# Fitting a minibinder to bacterioferritin

A methionine lies at the centre of this site on bacterioferritin, a bacterial iron-storage protein, within a hydrophobic strip bordered by charged side chains.

Target sequence: MQGEAKVLQELNRILTRKLTAINQYFLHARMYKNWGFDVLNSTIYKASIEEMKHADVIIERLLFLGGIPNLQDLGKLYIGEDPREMLELDHKVQNADVEAIREAIQHCEQHRDYVTRDQLSTLLDQQEEHLDWLETQLDLINQLGISTYLQTKLHKES

Starting binder, 84 residues: MSEENRLRIEALRAQVRFAAYAAYAKALKGSSEEDHEKLRKEAKEKLKKVDDRFEGLLDEDLDDEEVDKVEEFAQELIEELKKQ

Predicted starting complex, target first:
């Protein structure tokens, strides 16, 4: 099937963002693990994997629509030096990605690609959940202070 | 198997799948339209084999050393796919 050019362009734009977020979240997760913040490691590592699943959905849809996925371009990685900065940078990336998906949904509707719109809506729900989680963490840091916040993020018994 | 090791295996599956998609996209760029259906079927088969392999691993009770070996295998497979 041949998809609309603008829809293919938006799918590839989102794909580049997802591939960028995968790498950023993975690096942050490894840093949390190295510092012993196992709760943050587990949560952010899982978020990286969810971004991988999102990218897979987008790649499959691109190929179905006769597009060629751009798997070689990455955006800028925003790697923080401490947990507060890392959460702030992840929030920046996630917020921009939510806006990019919203724009892509608008184009899908304009071009009557409702299947792509529905797939992106599912991804949007999951991204909004992670964005809310990030905002909650930043709010907790502001309320508790960074030291008290991080104490809650150390390894728990398995 | 620990949750961390499950996440490691899921991440490796995704990385191998990405390498397979990259090889497929490269093959499409170098092919005529008459070969596209053949290439699509080959890519679908390859992705299924990757999924079957990793689903089998997720069903096992692997320790850290065994997951390290899965990682080495996955990296070799990724490099093989990049050469296509």
């Amino acid at each position: 099937m041949q998809g609309e050019a603008k829809v293919l362009q938006e799918l590839n734009r989102i794909l580049t963002r997802k591939l960028t977020a995968i790498n950023q979240y993975f690096l942050h997760a490894r840093m949390y693990k190295n510092w012993g913040f196992d709760v943050l490691n587990s949560t952010i590592y899982k978020a990286s994997i969810e971004e991988m699943k999102h990218a897979d959905v987008i790649i499959e849809r691109l190929l179905f629509l006769g597009g060629i996925p751009n798997l070689q371009d990455l955006g800028k990685l925003y790697i923080g030096e401490d947990p507060r900065e890392m959460l702030e940078l992840d929030h920046k990336v996630q917020n921009a990605d939510v806006e990019a998906i919203r724009e892509a949904i608008q184009h899908c509707e304009q071009h009557r690609d409702y299947v792509t719109r529905d797939q992106l809506s599912t991804l949007l729900d999951q991204q909004e959940e992670h964005l809310d989680w990030l905002e909650t963490q930043l709010d907790l840091i502001n309320q508790l202070g960074i030291s008290t916040y991080l104490q809650t993020k150390l390894h728990k018994e398995s | 198997m620990s949750e961390e090791n499950r996440l490691r295996i899921e991440a490796l599956r995704a990385q191998v799948r990405f390498a397979a998609y990259a090889a497929y996209a490269k093959a499409l760029k170098g092919s005529s339209e008459e070969d596209h259906e053949k290439l699509r079927k080959e890519a679908k088969e390859k992705l299924k084999k990757v999924d079957d392999r990793f689903e089998g691993l997720l069903d096992e009770d692997l320790d850290d050393e065994e997951v390290d070996k899965v990682e080495e295998f996955a990296q070799e497979l990724i490099e093989e796919l990049k050469k296509q």

All structures and binding outcomes here are computed predictions, not measurements. Substitutions always refer to the binder, and each mutant is compared with the template, the best design so far.

## L7F+A11G

Problem: Would L7F+A11G hurt the binder's grip?

Solution: Yes, predicted binding weakens greatly. On binder helix 1, Phe7 trades target Tyr45 for Lys46, while Gly11 loses Tyr45 and only grazes target Ile49 and Met52. Glycine may also loosen the helix.

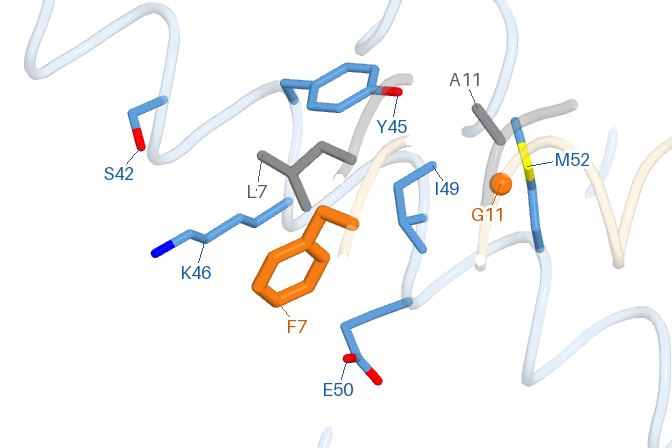
L7F+A11G near target Tyr45, Ile49 and Met52, with old side chains gray, new ones orange and target residues blue. The close-ups each come from a single predicted structure, whose polar contacts are dashed; some don't hold up in repeat predictions, and the text doesn't count them.

## L7E

Problem: How does L7E fare against the template?

Solution: It is predicted to fare far worse. Glu7 pairs with target Lys46 but leaves Tyr45, and binder Glu10 loses its salt bridge to target Lys53. Charge seems a poor replacement for leucine's hydrophobic contact.

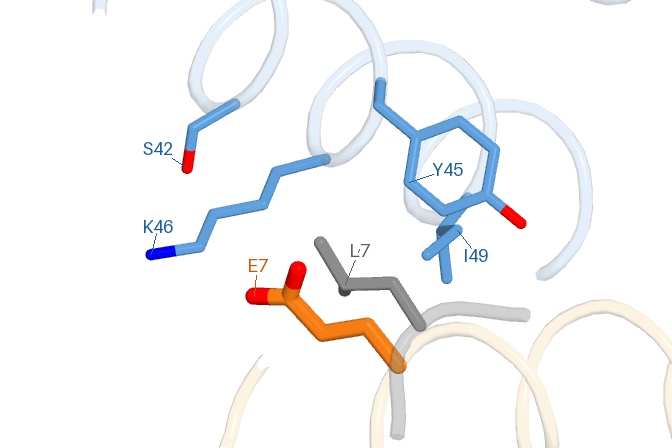
L7E near target Tyr45, Lys46 and Ile49.

## F18Y+Y24F

Problem: My budget covers only improvements. Does F18Y+Y24F qualify?

Solution: No, predicted binding drops sharply. Tyr18 hydrogen-bonds to the backbone of target Met52, but its hydroxyl may suit the hydrophobic surroundings poorly. Phe24 still meets target Leu63, and the effects are not separated.

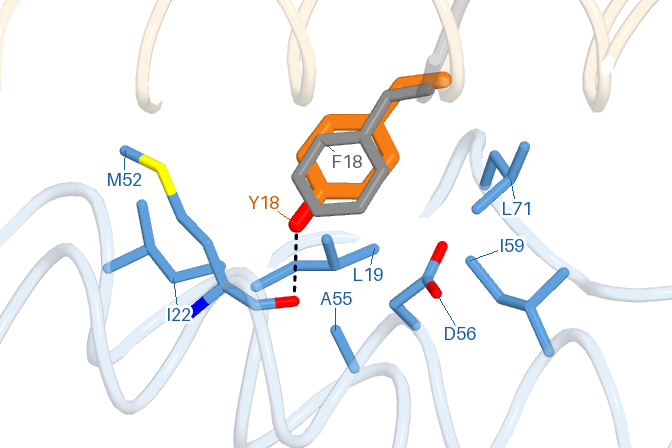
F18Y near target Leu19, Ile22 and Met52.

## E4D+A25V

Problem: Does E4D+A25V leave binding better or worse?

Solution: Neither, predicted binding is about equal. The shorter Asp4 gives up salt bridges to target Arg30 and Lys33, while Val25 stays against target Pro69. Those bridges may be dispensable, unless valine compensates. The template stays.

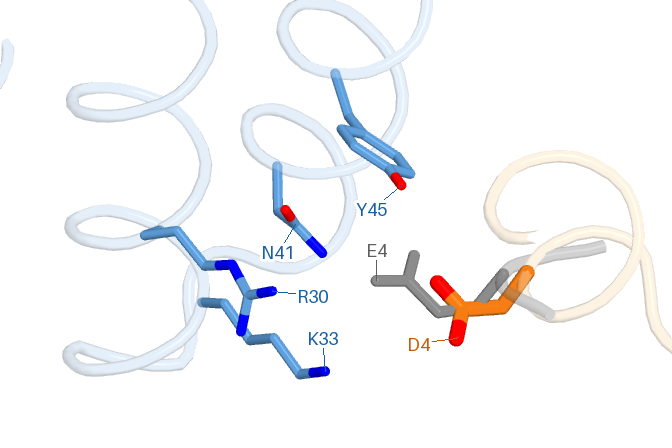
E4D near target Arg30, Lys33 and Asn41.

## A11R+A43R

Problem: Would A11R+A43R weaken the binder's hold?

Solution: No, predicted binding improves greatly. Arg11 keeps target Tyr45 and Met52 and exchanges Ile49 for Phe26. On helix 2, where alanine had no steady contact, Arg43 forms a salt bridge with target Glu60 and touches Leu63. Longer reach plausibly helps at either position, and both substitutions enter the template.

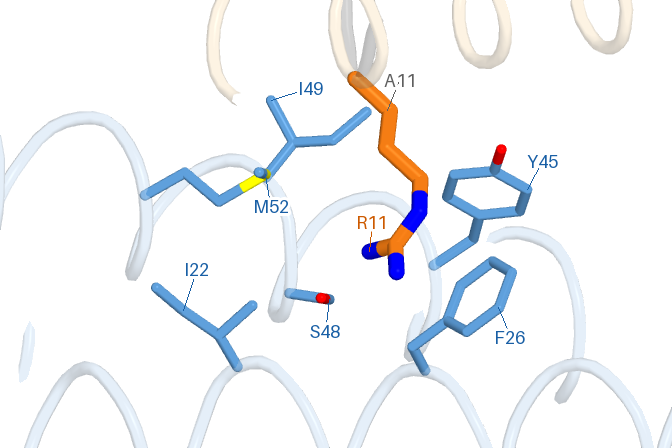
A11R near target Phe26, Tyr45 and Met52.

## L7M+F18A

Problem: Briefly, how does L7M+F18A compare with the template?

Solution: It fares far worse in the prediction. Met7 keeps leucine's partners, but Ala18 withdraws from the target pocket of Leu19, Ile22, Met52, Ala55 and Ile59. The vacated pocket is the likelier cause.

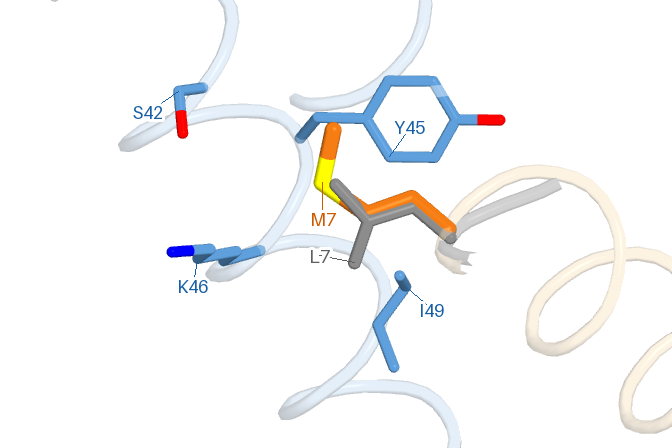
L7M near target Tyr45, Lys46 and Ile49.

## E4H+R11Y

Problem: Does E4H+R11Y qualify as an improvement?

Solution: No, modelled binding falls steeply. His4 touches target Lys33 and Tyr45 but forfeits the salt bridges to Arg30 and Lys33. Tyr11 keeps arginine's partners without its charge. Either loss could matter.

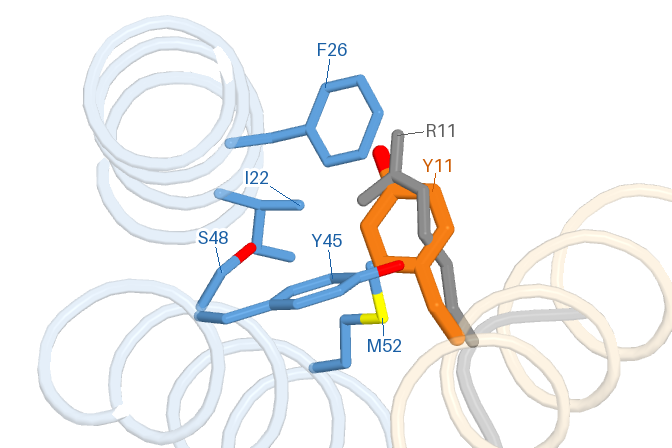
R11Y near target Phe26, Tyr45 and Met52.

## Y21V+L28Y

Problem: Tell me whether Y21V+L28Y binds better or worse.

Solution: Far worse, by prediction. Val21 retains only target Ile59, losing Leu63 and the hydrogen bonds to Asp56 and Glu60. Tyr28 merely brushes target Leu63, apparently too little to compensate.

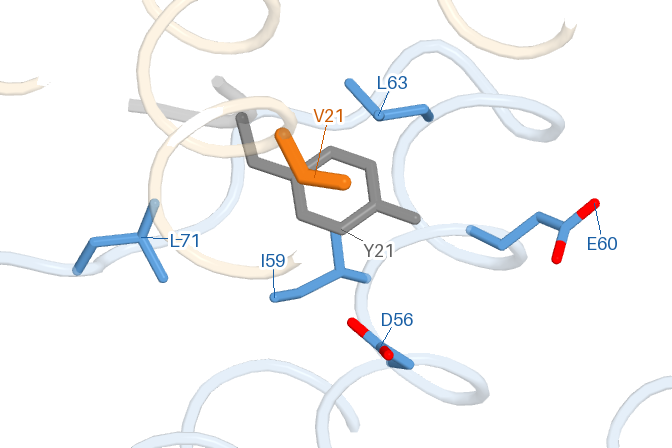
Y21V near target Asp56, Ile59 and Glu60.

## R11A+F18L

Problem: Would R11A+F18L hurt binding?

Solution: Yes, it is expected to weaken. Ala11 meets target Ile49 instead of Phe26, Tyr45 and Met52, and Leu18 only skims the pocket. Both side chains seem too small for their places.

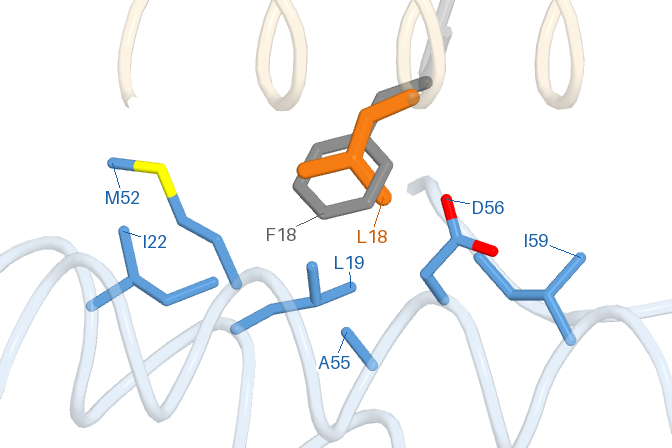
F18L near target Ile22, Ala55 and Ile59.

## E10R+L28E

Problem: How does E10R+L28E fare?

Solution: Far worse, as computed. In the template, Glu10 rests against target Ile49 and Leu28 grazes target Ile68. The mutant cannot be placed reliably on the target, so contacts cannot explain the drop.

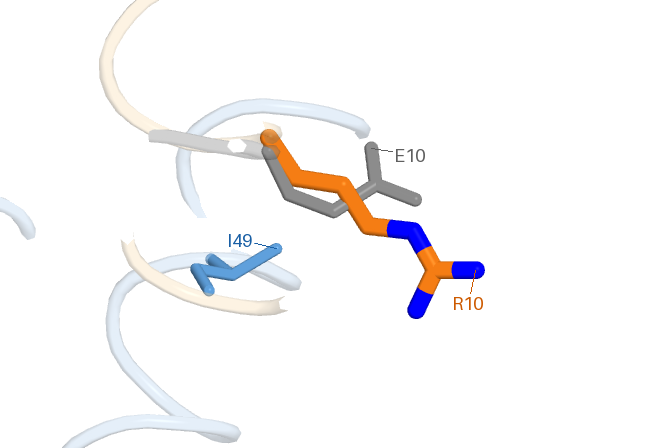
E10R, laid onto the template's pose, near target Ile49.

## F18Y

Problem: I can fund only stronger binders. Does F18Y alone qualify?

Solution: No, predicted binding is much weaker. Tyr18 again hydrogen-bonds to the backbone of target Met52, but leaves Ala55, and binder Arg43 loses its bridge to target Glu60. The added hydroxyl probably disturbs a close hydrophobic fit.

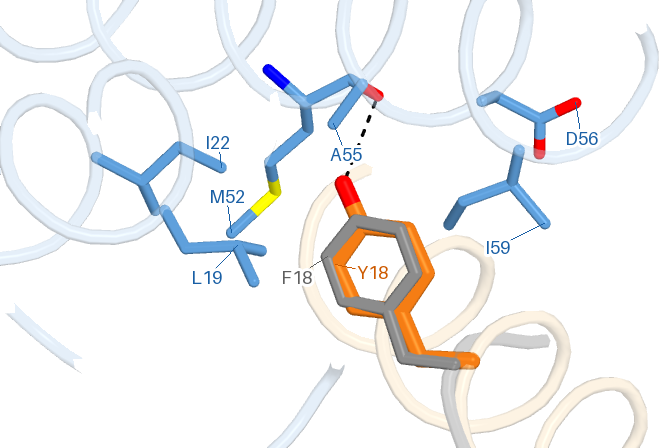
F18Y near target Met52, Ala55 and Ile59.

## R43P

Problem: Is binding better or worse with R43P?

Solution: Worse, in the prediction. Pro43 loses target Glu60 and Leu63, although binder Arg17 now pairs with that glutamate. This suggests Arg43 contributes, but proline may also distort helix 2.

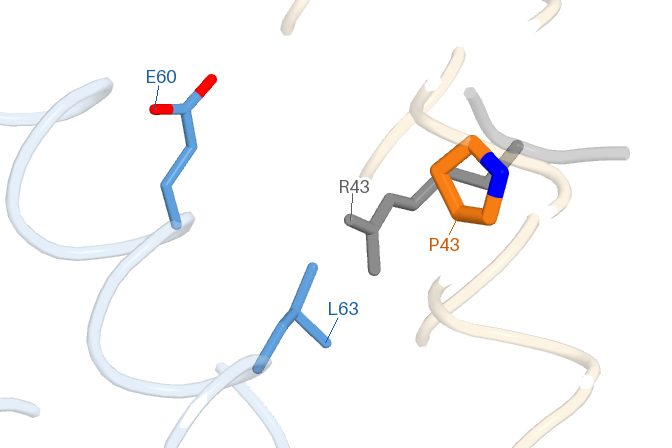
R43P near target Glu60 and Leu63.

## E10L+Y21L

Problem: Would E10L+Y21L loosen the binder's grip?

Solution: Yes, modelled binding weakens. Leu21 still lies against target Asp56, Ile59 and Glu60 but lacks tyrosine's hydrogen bonds, a plausible cost. Leu10 also has less contact with target Ile49 than glutamate does.

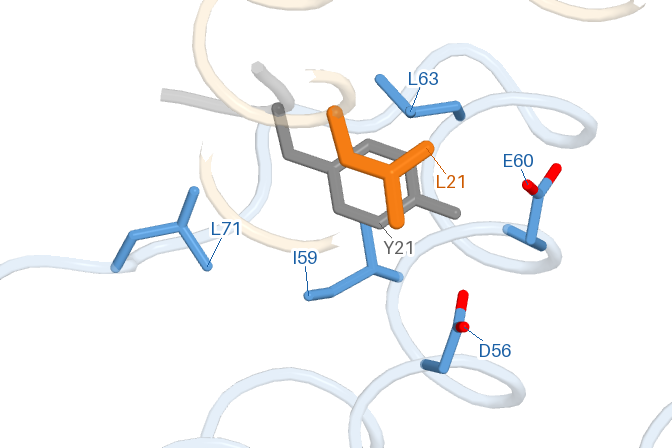
Y21L near target Asp56, Ile59 and Glu60.

## A22K

Problem: Could you describe how A22K fares?

Solution: It is predicted to fare about equally. Lys22 rests against target Leu71, which alanine only grazes. More contact with this loop seems to add little, and the template keeps alanine.

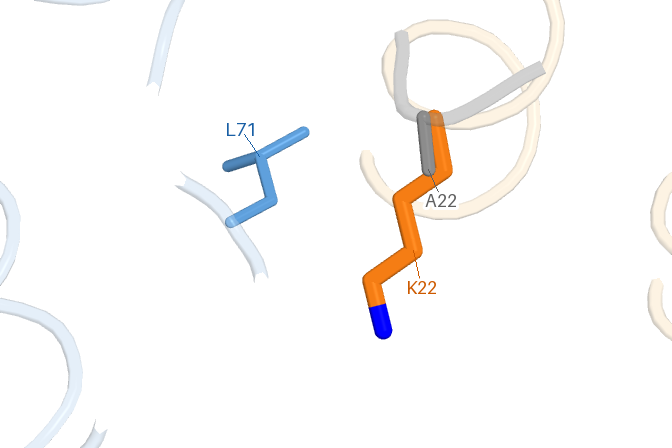
A22K near target Leu71.

## R11K+Y24F

Problem: Does R11K+Y24F earn a place in a budget for improvements?

Solution: No, predicted binding goes down. Lys11 keeps target Phe26, Tyr45 and Met52, and Phe24 keeps target Leu63. Apart from binder Phe18 losing target Leu19, the contacts offer little explanation.

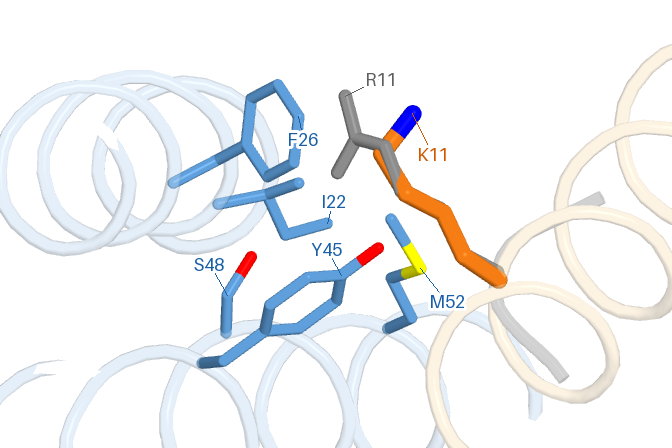
R11K near target Phe26, Tyr45 and Met52.

## A22V

Problem: Does A22V leave binding better or worse?

Solution: Worse, as modelled. Val22 settles against target Leu71, but binder Tyr24 loses target Leu63 and binder Arg43 loses its salt bridge. Since lysine is tolerated here, valine's branching near the backbone may matter more than size.

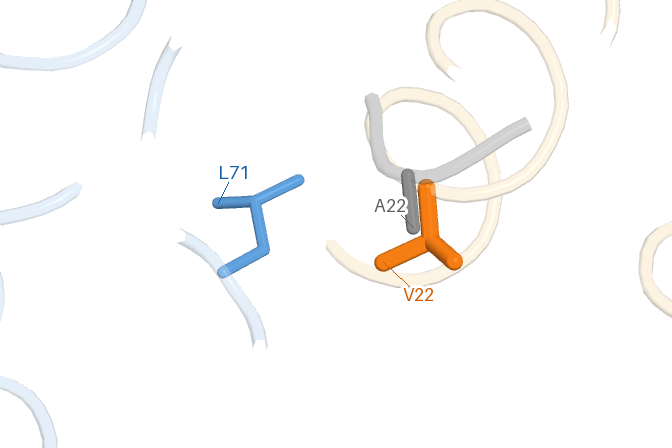
A22V near target Leu71.

## A14Y

Problem: Would A14Y hurt the binder's hold?

Solution: No, it improves predicted binding. Alanine touches only target Met52, whereas Tyr14 extends to Lys53 and Asp56 as well. Binder Phe18 also gains target Asp56. The new ring probably fills spare room beside helix 1, and it joins the template.

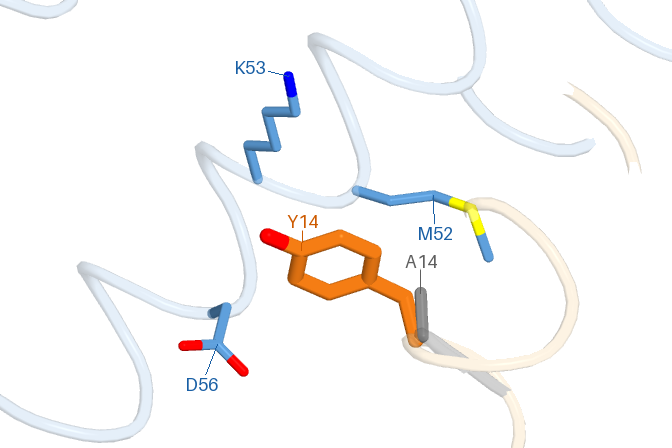
A14Y near target Met52, Lys53 and Asp56.

## V16T

Problem: How does V16T compare with the template?

Solution: Predicted binding is about equal. Neither valine nor threonine makes steady target contact here, which probably explains the tolerance. Binder Lys29 gains target Ile68, but the substitution is not kept.

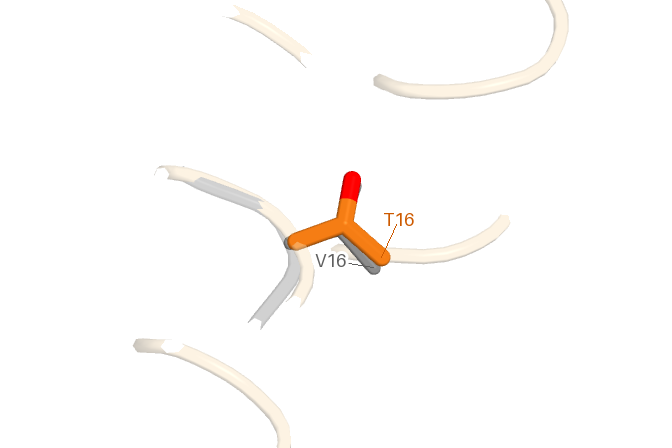
V16T, with no target residue close enough to draw.

## What this target wants

The best design carries A11R+A14Y+A43R and is predicted to bind far better than the start.

Final sequence: MSEENRLRIERLRYQVRFAAYAAYAKALKGSSEEDHEKLRKERKEKLKKVDDRFEGLLDEDLDDEEVDKVEEFAQELIEELKKQ

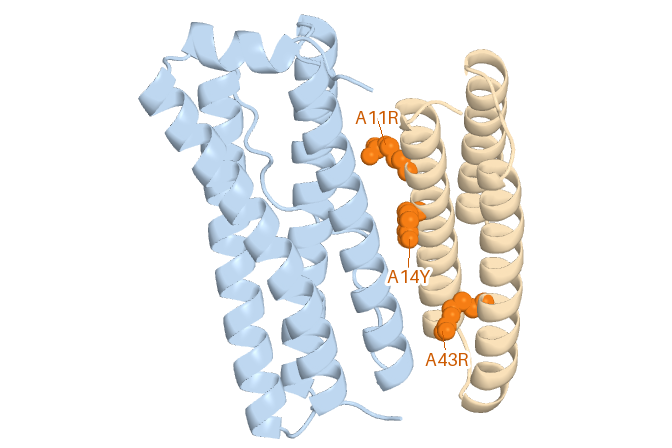
The final complex, with the target pale blue, the binder pale orange and the A11R+A14Y+A43R side chains as orange spheres.

The predictions favor a binder helix with phenylalanine at 18, filling the hydrophobic pocket beside target Met52, and leucine at 7, against target Tyr45 and Ile49. They favor tyrosine where the site turns polar: at 14 for broader contact, and at 21 for hydrogen bonds to target Asp56 and Glu60. Arginine is favored at 11, against target Phe26 and Tyr45, and at 43, opposite target Glu60. The evidence for binder positions 11 and 21 comes only from paired substitutions.

The predictions disfavor a hydroxyl or a smaller side chain at binder position 18, glutamate at 7, valine at 22 and proline at 43. A new hydrogen bond or salt bridge seems of little use when it costs an existing hydrophobic fit.